Target, catalase from Actinomycetes: MPESHNSPPNPPNSPNQPNPPNSPNSANPPNSANPPGAAPTWREIHHGGSPEAEEAHFRELADVVVGIQRTNKRKSGSQVSRRTFHAKIVVGVDNAELAFRSDLPADLCAGDFTAGARLPAVVRLSNASGTVRPDGSPDLRGAALKITLPGGGVHDLLMTSYPVSHARDATQFVEIARIGAGPRLLVLPRMLARLGPSETARVLGNLRRANRPSPGLALESYWSRGAILWGETGPVRFRLSPLGPLDASAPASAPPVDSADGLQTDFADRLSGSAVRFALHIQKYVNERLTPIEDGAVEWKESDSPWLGVATLTIPAQNTLGPNGRATRDHIDTLAFNPWHAPPQFRPLGNLNRARHTVYTSSAKEWHAR

Starting minibinder: MLEEIFEFMEKYYLEDGVDEDDEETAEKFFEITLKVLKKNGFSEEFLELFEEFFKNFDDFEYFLFSILFFN

Folding the sequences together gives this model.
């Protein structure tokens, strides 16, 4: 089984390749002097000064991540998630539809994401914690889409319920995780020694804000946090946000704190009577100062780049708690969702996304070697 | 300087048998850490953030598993 959060990787149409064939690192440098209406110039900046040096560094980080997986297995027994980056699946549906605006402007179209396109989608909604915890517990939530394309390929979109990463890059991300896997009393001294006081305060503040109870997974917003290419538009970030009002369902209310499956039952109740819908928005890159690609901890402010609606995700009314619903959820839990499972014009960008490819592959190998 | 102090505290922790399962010993070590930070000029606001994190440490597994989730 792969350590991608669901299953052994299916051979995708194209996404398991390191870079898409047609120009992974050929982007223009950022250009702060661009005329109005011109596409901004951009480029990726590789750790260590080259893709080769960065890949070597990422392999070292992957070894650290494998060690964290082993530690988590010991701490939580055999019930721990089989995946470094996966958590309890809460909702799995295989009959959603992503419908692009019929009036979608040409500069927001890319690949099969065209005006009026309607694409089948598998939806996975999850908690982030690697240990099994009640739904009412504070946590980060995940939303992953697997979109079926007209040519038979797939396009995966992965998102979480907080707009930025706590870590700026993979080096910082893995260092924080390594420190957290050690003795709890040494976490804060070690963070101070490794990150310094300013970064430590920022990280702890981010985690405090991101780690919260959910009002319901149908009411959450989900952000890509990193950037992907969007055809000739250039780098974008993306977000799912709830469309309201949902049917005559009760006003937004938190699931009961004590309920082990409160988020699951809340979503099922909403779906039993009506469809659940989200809006897909994209946010365009402007320049590296305002909308950085390589720094995952910086929010692209809406005042610097507006969120532009491109599509509606619709999950049709259905029974998710019956035997067929459970079987569908169990099957979806075996699927791999990976931002690299995408056509080349939607290539993931930035340090964290590049590291995810290397770390994901290493985690899958470690899991299978058992 | 400050790094040297924390390296010394780490060595003390590892060599002198701080037991995280013994609440009294764990609390003493954390109090010493806070005193060192305060003596070295960390603000009360910063110290309160550290205290909050320590009190809620059982959620630290969330901290570990929030890495790269769905990004």
């Amino acid at each position: 089984m792969p350590e991608s959060h669901n299953s052994p990787p299916n051979p995708p149409n194209s996404p398991n390749q390191p870079n898409p064939p047609n120009s992974p690192n050929s982007a223009n440098p950022p250009n702060s002097a661009n005329p109005p209406g011109a596409a901004p110039t951009w480029r990726e900046i590789h750790h260590g000064g080259s893709p080769e040096a960065e890949e070597a560094h990422f392999r070292e980080l992957a070894d650290v991540v494998v060690g964290i997986q082993r530690t988590n297995k010991r701490k939580s027994g055999s019930q721990v998630s089989r995946r470094t980056f996966h958590a309890k699946i809460v909702v799995g549906v295989d009959n959603a539809e992503l419908a692009f605006r019929s009036d979608l402007p040409a500069d927001l179209c890319a690949g099969d994401f065209t005006a009026g396109a309607r694409l089948p989608a598998v939806v996975r909604l999850s908690n982030a914690s690697g240990t099994v915890r009640p739904d009412g517990s504070p946590d980060l939530r995940g939303a992953a889409l697997k979109i079926t394309l007209p040519g038979g390929g797939v396009h995966d979109l992965l998102m979480t319920s907080y707009p930025v990463s706590h870590a700026r890059d993979a080096t910082q991300f893995v260092e924080i995780a390594r420190i957290g896997a050690g003795p709890r009393l040494l976490v804060l001294p070690r963070m101070l020694a490794r990150l310094g006081p300013s970064e430590t305060a920022r990280v702890l503040g981010n985690l405090r804000r991101a780690n919260r109870p959910s009002p319901g997974l149908a009411l959450e917003s989900y952000w890509s946090r990193g950037a992907i290419l969007w055809g000739e538009t250039g780098p974008v970030r993306f977000r799912l946000s709830p469309l309201g009002p949902l049917d005559a369902s009760a006003p937004a209310s938190a699931p009961p704190v004590d309920s082990a499956d409160g988020l699951q039952t809340d979503f099922a109740d909403r779906l039993s009577g009506s469809a659940v819908r989200f809006a897909l928005h994209i946010q365009k890159y402007v320049n590296e100062r305002l909308t950085p690609i390589e720094d995952g901890a910086v929010e692209w402010k809406e005042s610097d780049s507006p969120w532009l609606g491109v599509a509606t995700l619709t999950i049709p009314a259905q029974n998710t708690l019956g035997p067929n619903g459970r079987a569908t959820r169990d099957h979806i839990d075996t699927l791999a969702f990976n931002p690299w499972h995408a056509p080349p014009q939607f290539r993931p960008l930035g340090n964290l996304n590049r590291a995810r490819h290397t770390v994901y592959t290493s985690s899958a190998k470690e899991w299978h070697a058992r | 300087m400050l790094e040297e102090i924390f390296e010394f505290m780490e060595k003390y922790y590892l060599e002198d048998g701080v037991d995280e399962d013994d609440e009294e010993t764990a609390e003493k070590f954390f109090e010493i850490t806070l005193k060192v930070l305060k003596k070295n000029g960390f603000s009360e606001e910063f110290l309160e953030l550290f205290e909050e994190f320590f009190k809620n440490f059982d959620d630290f597994e969330y901290f570990l598993f929030s890495i790269l989730f769905f990004n």

Every structure and binding outcome described here is a computational prediction, not a measurement.

## Variant 1

Q: Had the starting design carried Glu20Pro/Leu68Phe/Phe69Leu, would it be expected to hold the target more firmly?

A: No, less firmly, and the variant has no reliably modelled pose. In the starting binder, Glu20 hydrogen-bonds to the backbone of target Arg184 and Leu185, Leu68 lies against target Phe173, and Phe69 meets target Thr84 and Phe85. Proline cannot supply glutamate's hydrogen bonds, a plausible cost, although all three substitutions may contribute. The starting design stays.

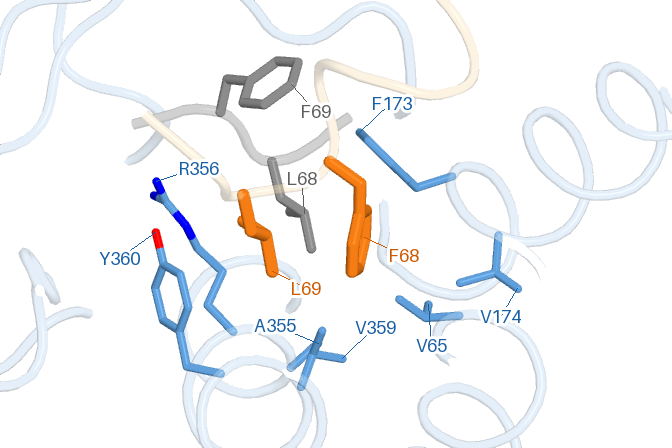
Phe69Leu and Leu68Phe are shown near target Phe173, Arg356 and Tyr360, with old side chains gray, new ones orange and target residues blue. The close-ups each come from a single predicted structure, whose polar contacts are dashed; some don't hold up in repeat predictions, and the text doesn't count them.

## Variant 2

Q: Does Phe57Tyr make the modelled association less stable?

A: No, predicted stability is about the same. In the binder's third helix, either ring rests against target Arg184 and Val187. Tyrosine adds a hydrogen bond to the backbone of target Gly180 without evident benefit, and the substitution is not kept.

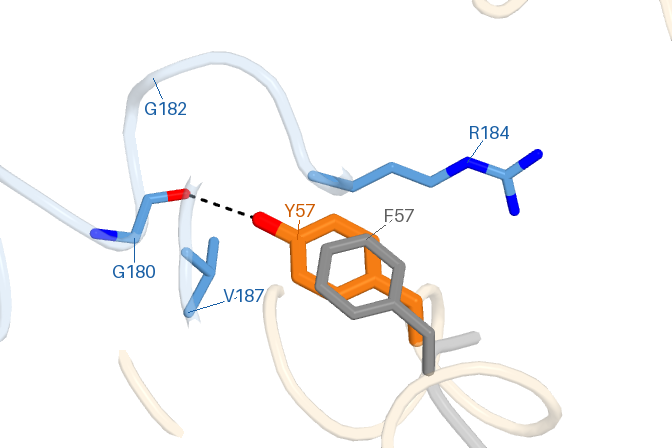
Phe57Tyr is shown with target Gly180, Arg184 and Val187.

## Variant 3

Q: Would Phe6Lys/Glu10Ile/Asn71Ser help or hurt the interaction?

A: It is predicted to hurt greatly, and no dependable pose emerges. In the binder's first helix, Phe6 originally covers target Pro189 and Leu192, while Glu10 forms a salt bridge with target Arg190. The binder's terminal Asn71 hydrogen-bonds through its backbone to target Arg356. Putting a charge on a nonpolar patch and removing a charge pair could both do harm. None of the three is kept.

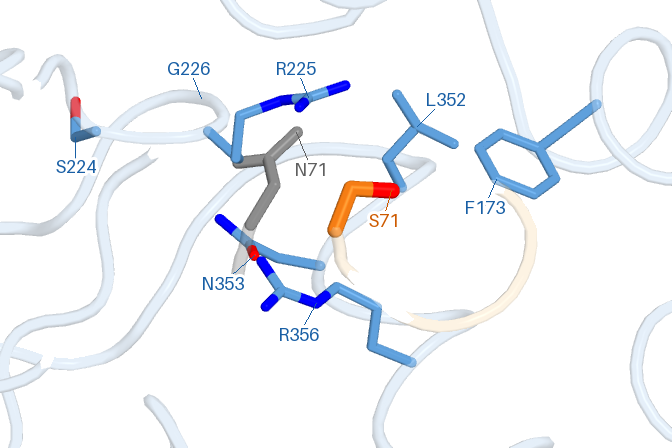
Asn71Ser is shown with target Arg225, Asn353 and Arg356.

## Variant 4

Q: What happens to binding in the Phe46Leu/Phe65Tyr/Leu68Phe variant?

A: It is predicted to go up, making this the best design so far. In the binder's third helix, Phe65 only grazes the target, whereas Tyr65 settles against target Ile68, Asn72, Ala177, Gly180 and Ala181. A ring with a polar tip may suit this mixed surface. Binder Leu46 exchanges target Leu192 for Pro197, and Phe68, in the binder's tail, retains target Phe173 but loses a backbone hydrogen bond to Arg356. Binder Phe60 also gains target Arg208 and Asn211. Tyrosine offers a tempting explanation, but its effect is not isolated.

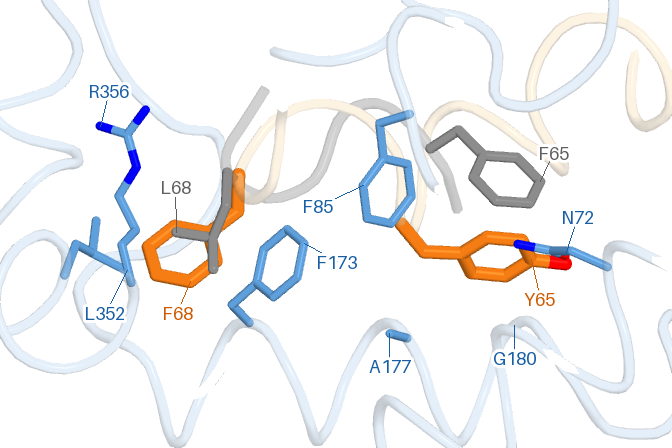
Phe65Tyr and Leu68Phe are shown with target Asn72, Phe173, Ala177 and Gly180.

## Variant 5

Q: Were the binder to carry Phe57Asp, how would it fare relative to the best design so far?

A: Far worse, by prediction. Aspartate forms a salt bridge with target Arg184 but gives up the ring's packing against Arg184 and Val187. The binder shifts, and its Glu20 loses a backbone hydrogen bond to target Arg184. Since tyrosine is tolerated here, a broad ring appears more useful than a complementary charge. The substitution is discarded.

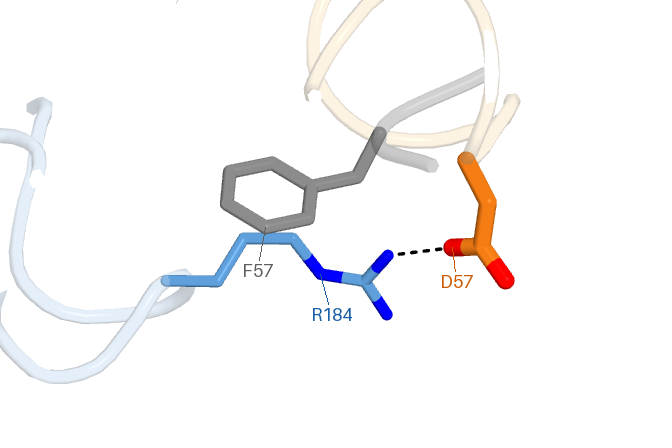
Phe57Asp is shown beside target Arg184, with the old binder superimposed on the new pose.

## Variant 6

Q: Had the binder received Leu2Asp/Glu20Tyr/Phe53Lys, would its predicted grip be firmer?

A: No, it is predicted to be much weaker, with no trustworthy placement on the target. Binder Leu2 has little contact to lose, but Glu20 hydrogen-bonds to target Arg184 and Leu185, and binder Phe53 sits among target Val187, Leu188 and Leu204. Losing the carboxylate and bringing lysine to that greasy patch are both plausible causes. The variant is dropped.

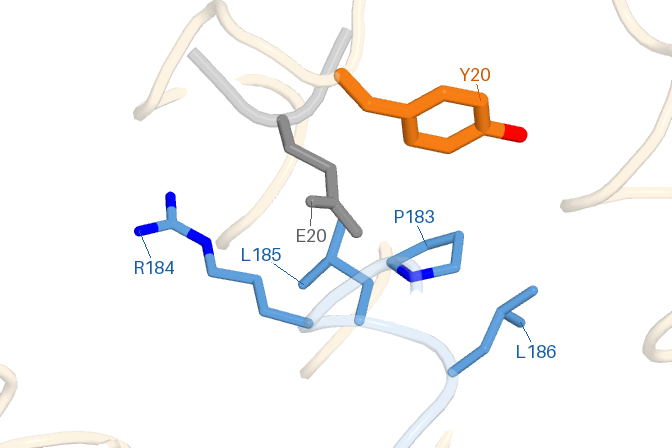
Glu20Tyr is shown near target Pro183, Arg184, Leu185 and Leu186, with the variant superimposed on the earlier design's pose.

## Variant 7

Q: Does Thr33Phe make the modelled association less stable?

A: No, it is predicted to become more stable. Thr33, in the binder's second helix, scarcely reaches target Pro189, while phenylalanine spans target Leu188, Pro189 and Leu192. The larger, nonpolar side chain probably fills space that threonine leaves open. Other contacts rearrange: binder Asp58 gains a salt bridge with target Arg184, and binder Phe6 leaves target Pro189. This becomes the best design so far.

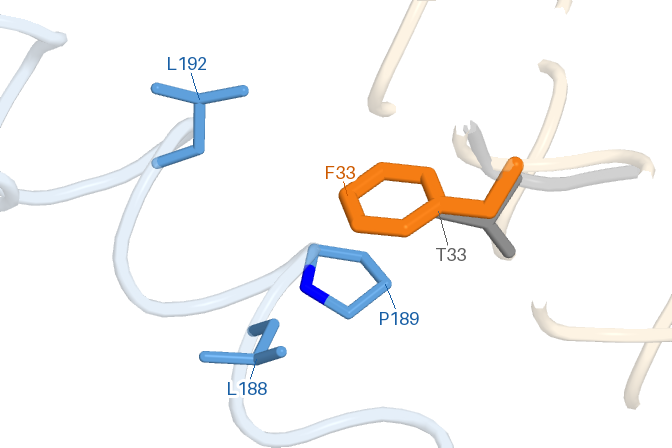
Thr33Phe is shown with target Leu188, Pro189 and Leu192.

## Variant 8

Q: Would Ile5Val/Phe53Leu/Phe69Tyr help or hurt the interaction?

A: It is expected to hurt. Binder position 5 has no lasting contact either way. Binder Leu53 keeps target Leu204 but loses Leu188, and Tyr69 gives up the tail's contacts at that position with target Phe173, Val174 and Arg356. Leucine may be too small, and the added hydroxyl may fit poorly, though neither is tested alone. The variant is set aside.

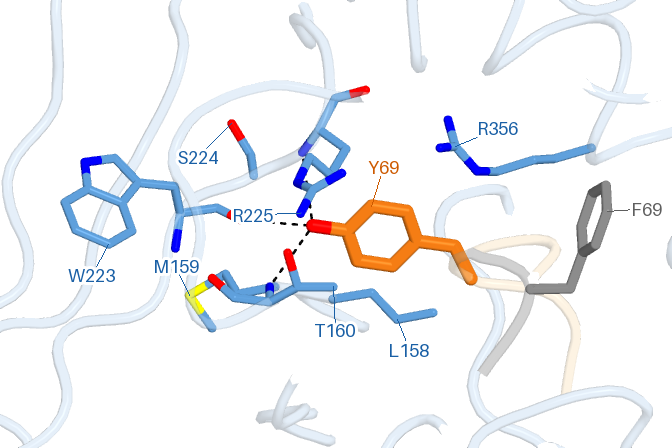
Phe69Tyr is shown near target Trp223, Arg225 and Arg356, with the old binder superimposed on the new pose.

## Variant 9

Q: What happens to binding with Tyr13Asn/Glu52Gln/Phe69Leu?

A: Predicted binding goes down. Tyr13, in the binder's first helix, covers target Pro183, Leu185 and Leu186, while the small, polar asparagine makes no persistent contact. Binder Gln52 offers target Arg208 a hydrogen bond in place of a salt bridge. Binder Leu69 leaves target Phe173 and Val174 for Val359 and a backbone hydrogen bond to Arg356. Lost packing and charge pairing may both matter, and nothing is carried forward.

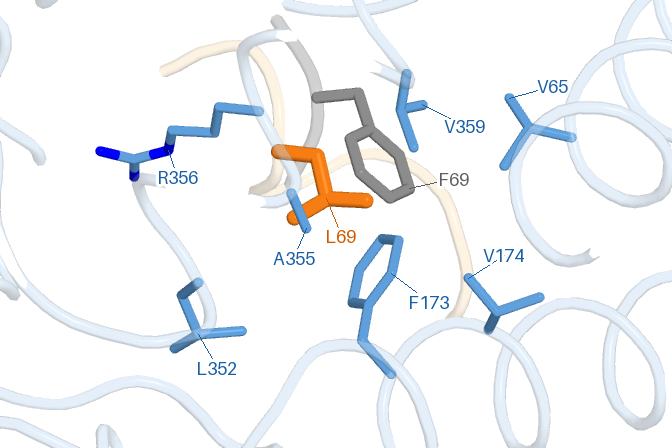
Phe69Leu is shown with target Phe173, Val174, Arg356 and Val359.

## Variant 10

Q: Were the binder to carry Asp59Asn, how would it compare with the best design so far?

A: It is predicted to be on par. Either residue, in the binder's third helix, hydrogen-bonds to target Asn211 through its backbone, which may explain why the side chain's charge matters little. Aspartate stays.

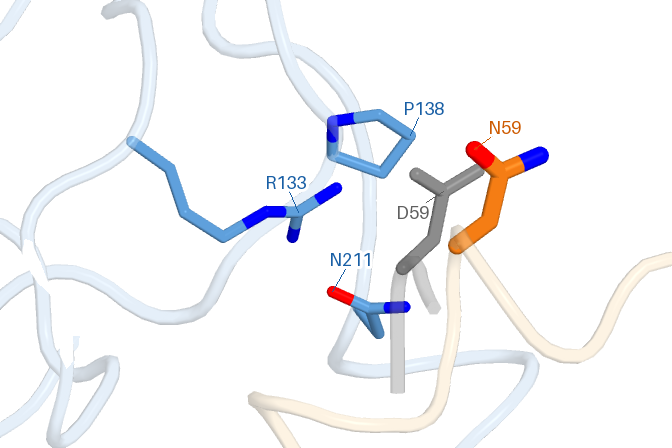
Asp59Asn is shown with target Arg133, Pro138 and Asn211.

## Variant 11

Q: Had the binder carried Ile5Asn/Phe60His/Leu64Tyr, would it hold on more firmly?

A: No, less firmly, according to the prediction. Binder position 5 again makes no regular contact. In the third helix, His60 loses phenylalanine's packing against target Leu207, Arg208 and Asn211. Binder Tyr64 retains target Gly180 but loses Ile176, Leu207 and a backbone hydrogen bond with Ala177, and the pose moves. Greater polarity at one position and bulk at the other may unseat the helix. The variant is dropped.

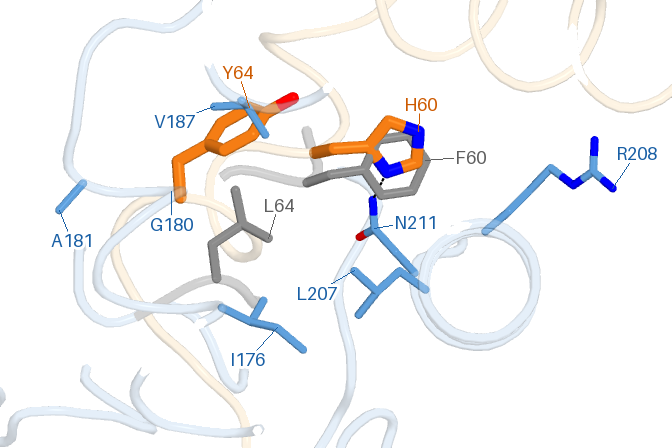
Leu64Tyr and Phe60His are shown with target Ile176, Gly180, Leu207, Arg208 and Asn211.

## Variant 12

Q: Does Leu2Ser/Phe57Tyr/Phe70Arg make the modelled association less stable?

A: No, computed stability rises, and all three substitutions are kept. Binder Ser2 still touches target Leu192, and binder Tyr57 still meets target Arg184 and Val187. In the tail, Arg70 trades packing against target Phe85 and His86 for a backbone hydrogen bond to His86. Binder Phe6 regains target Pro189, and binder Tyr62 reaches target Thr131. Phe57Tyr alone is neutral in the starting design, which points toward the other substitutions or the combination, but the contacts do not clearly explain the gain.

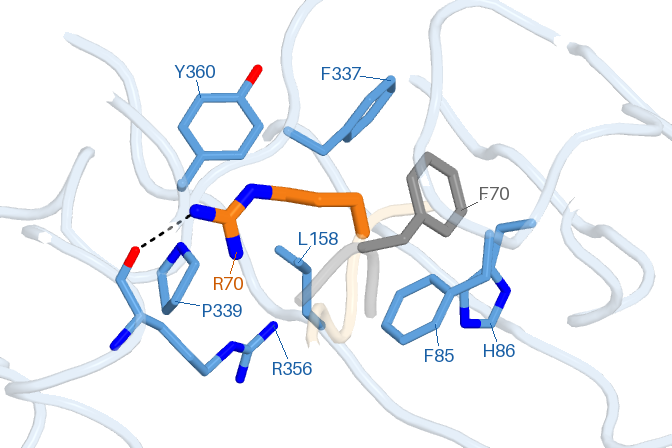
Phe70Arg is shown with target Phe85, His86, Phe337 and Tyr360.

## Variant 13

Q: Would Phe29His/Phe60Leu/Ile67Arg help or hurt the interaction?

A: It is predicted to hurt severely. In the binder's second helix, His29 loses target Leu185. Binder Leu60 merely brushes target Leu207, giving up Arg208 and Asn211. Binder Arg67 leaves target Val65, keeps Phe173, and adds Leu140, Leu207 and a backbone hydrogen bond to Arg225. These gains apparently cannot offset two lost phenyl rings and the target contacts shed by binder Ser2 and Phe6. The variant is discarded.

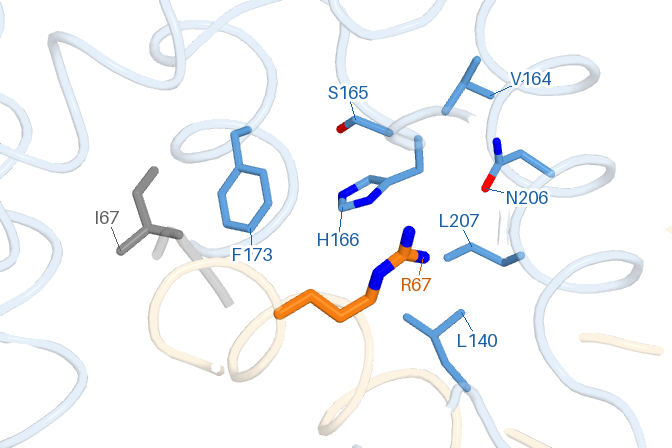
Ile67Arg is shown near target Leu140, Phe173 and Leu207, with the old binder superimposed on the new pose.

## What the predictions favor

The best design overall is variant 12, which carries Leu2Ser/Thr33Phe/Phe46Leu/Phe57Tyr/Phe65Tyr/Leu68Phe/Phe70Arg and is predicted to bind far better than the start.

Final sequence: MSEEIFEFMEKYYLEDGVDEDDEETAEKFFEIFLKVLKKNGFSEELLELFEEFFKNYDDFEYFLYSIFFRN

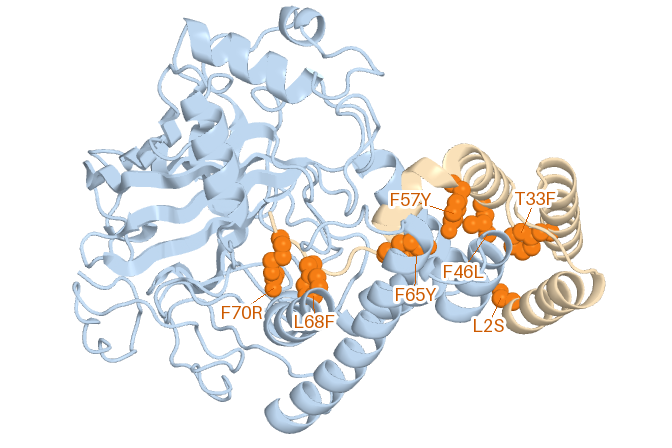
The final complex is shown with the target pale blue, the binder pale orange and side chains that differ from the start as orange spheres.

The predictions favor large nonpolar side chains against the target's surface around Leu185, Leu188, Leu192, Leu204 and Leu207. Single substitutions give the clearest evidence, supporting phenylalanine at binder position 33 and either phenylalanine or tyrosine at 57. Combined substitutions suggest keeping binder Phe6, Tyr13, Phe29, Phe53, Phe60 and Leu64 along this surface, with Tyr65 beside target Asn72, and binder Ile67 and Phe69 beside target Phe173.

Acidic side chains appear useful at binder positions 10 and 52, opposite target Arg190 and Arg208, and at 20, facing the backbone of target Arg184 and Leu185. The charge at binder position 59 seems dispensable. Above all, the predictions disfavor replacing the rings along the hydrophobic surface with smaller, polar or charged side chains, even when the exchange creates a salt bridge.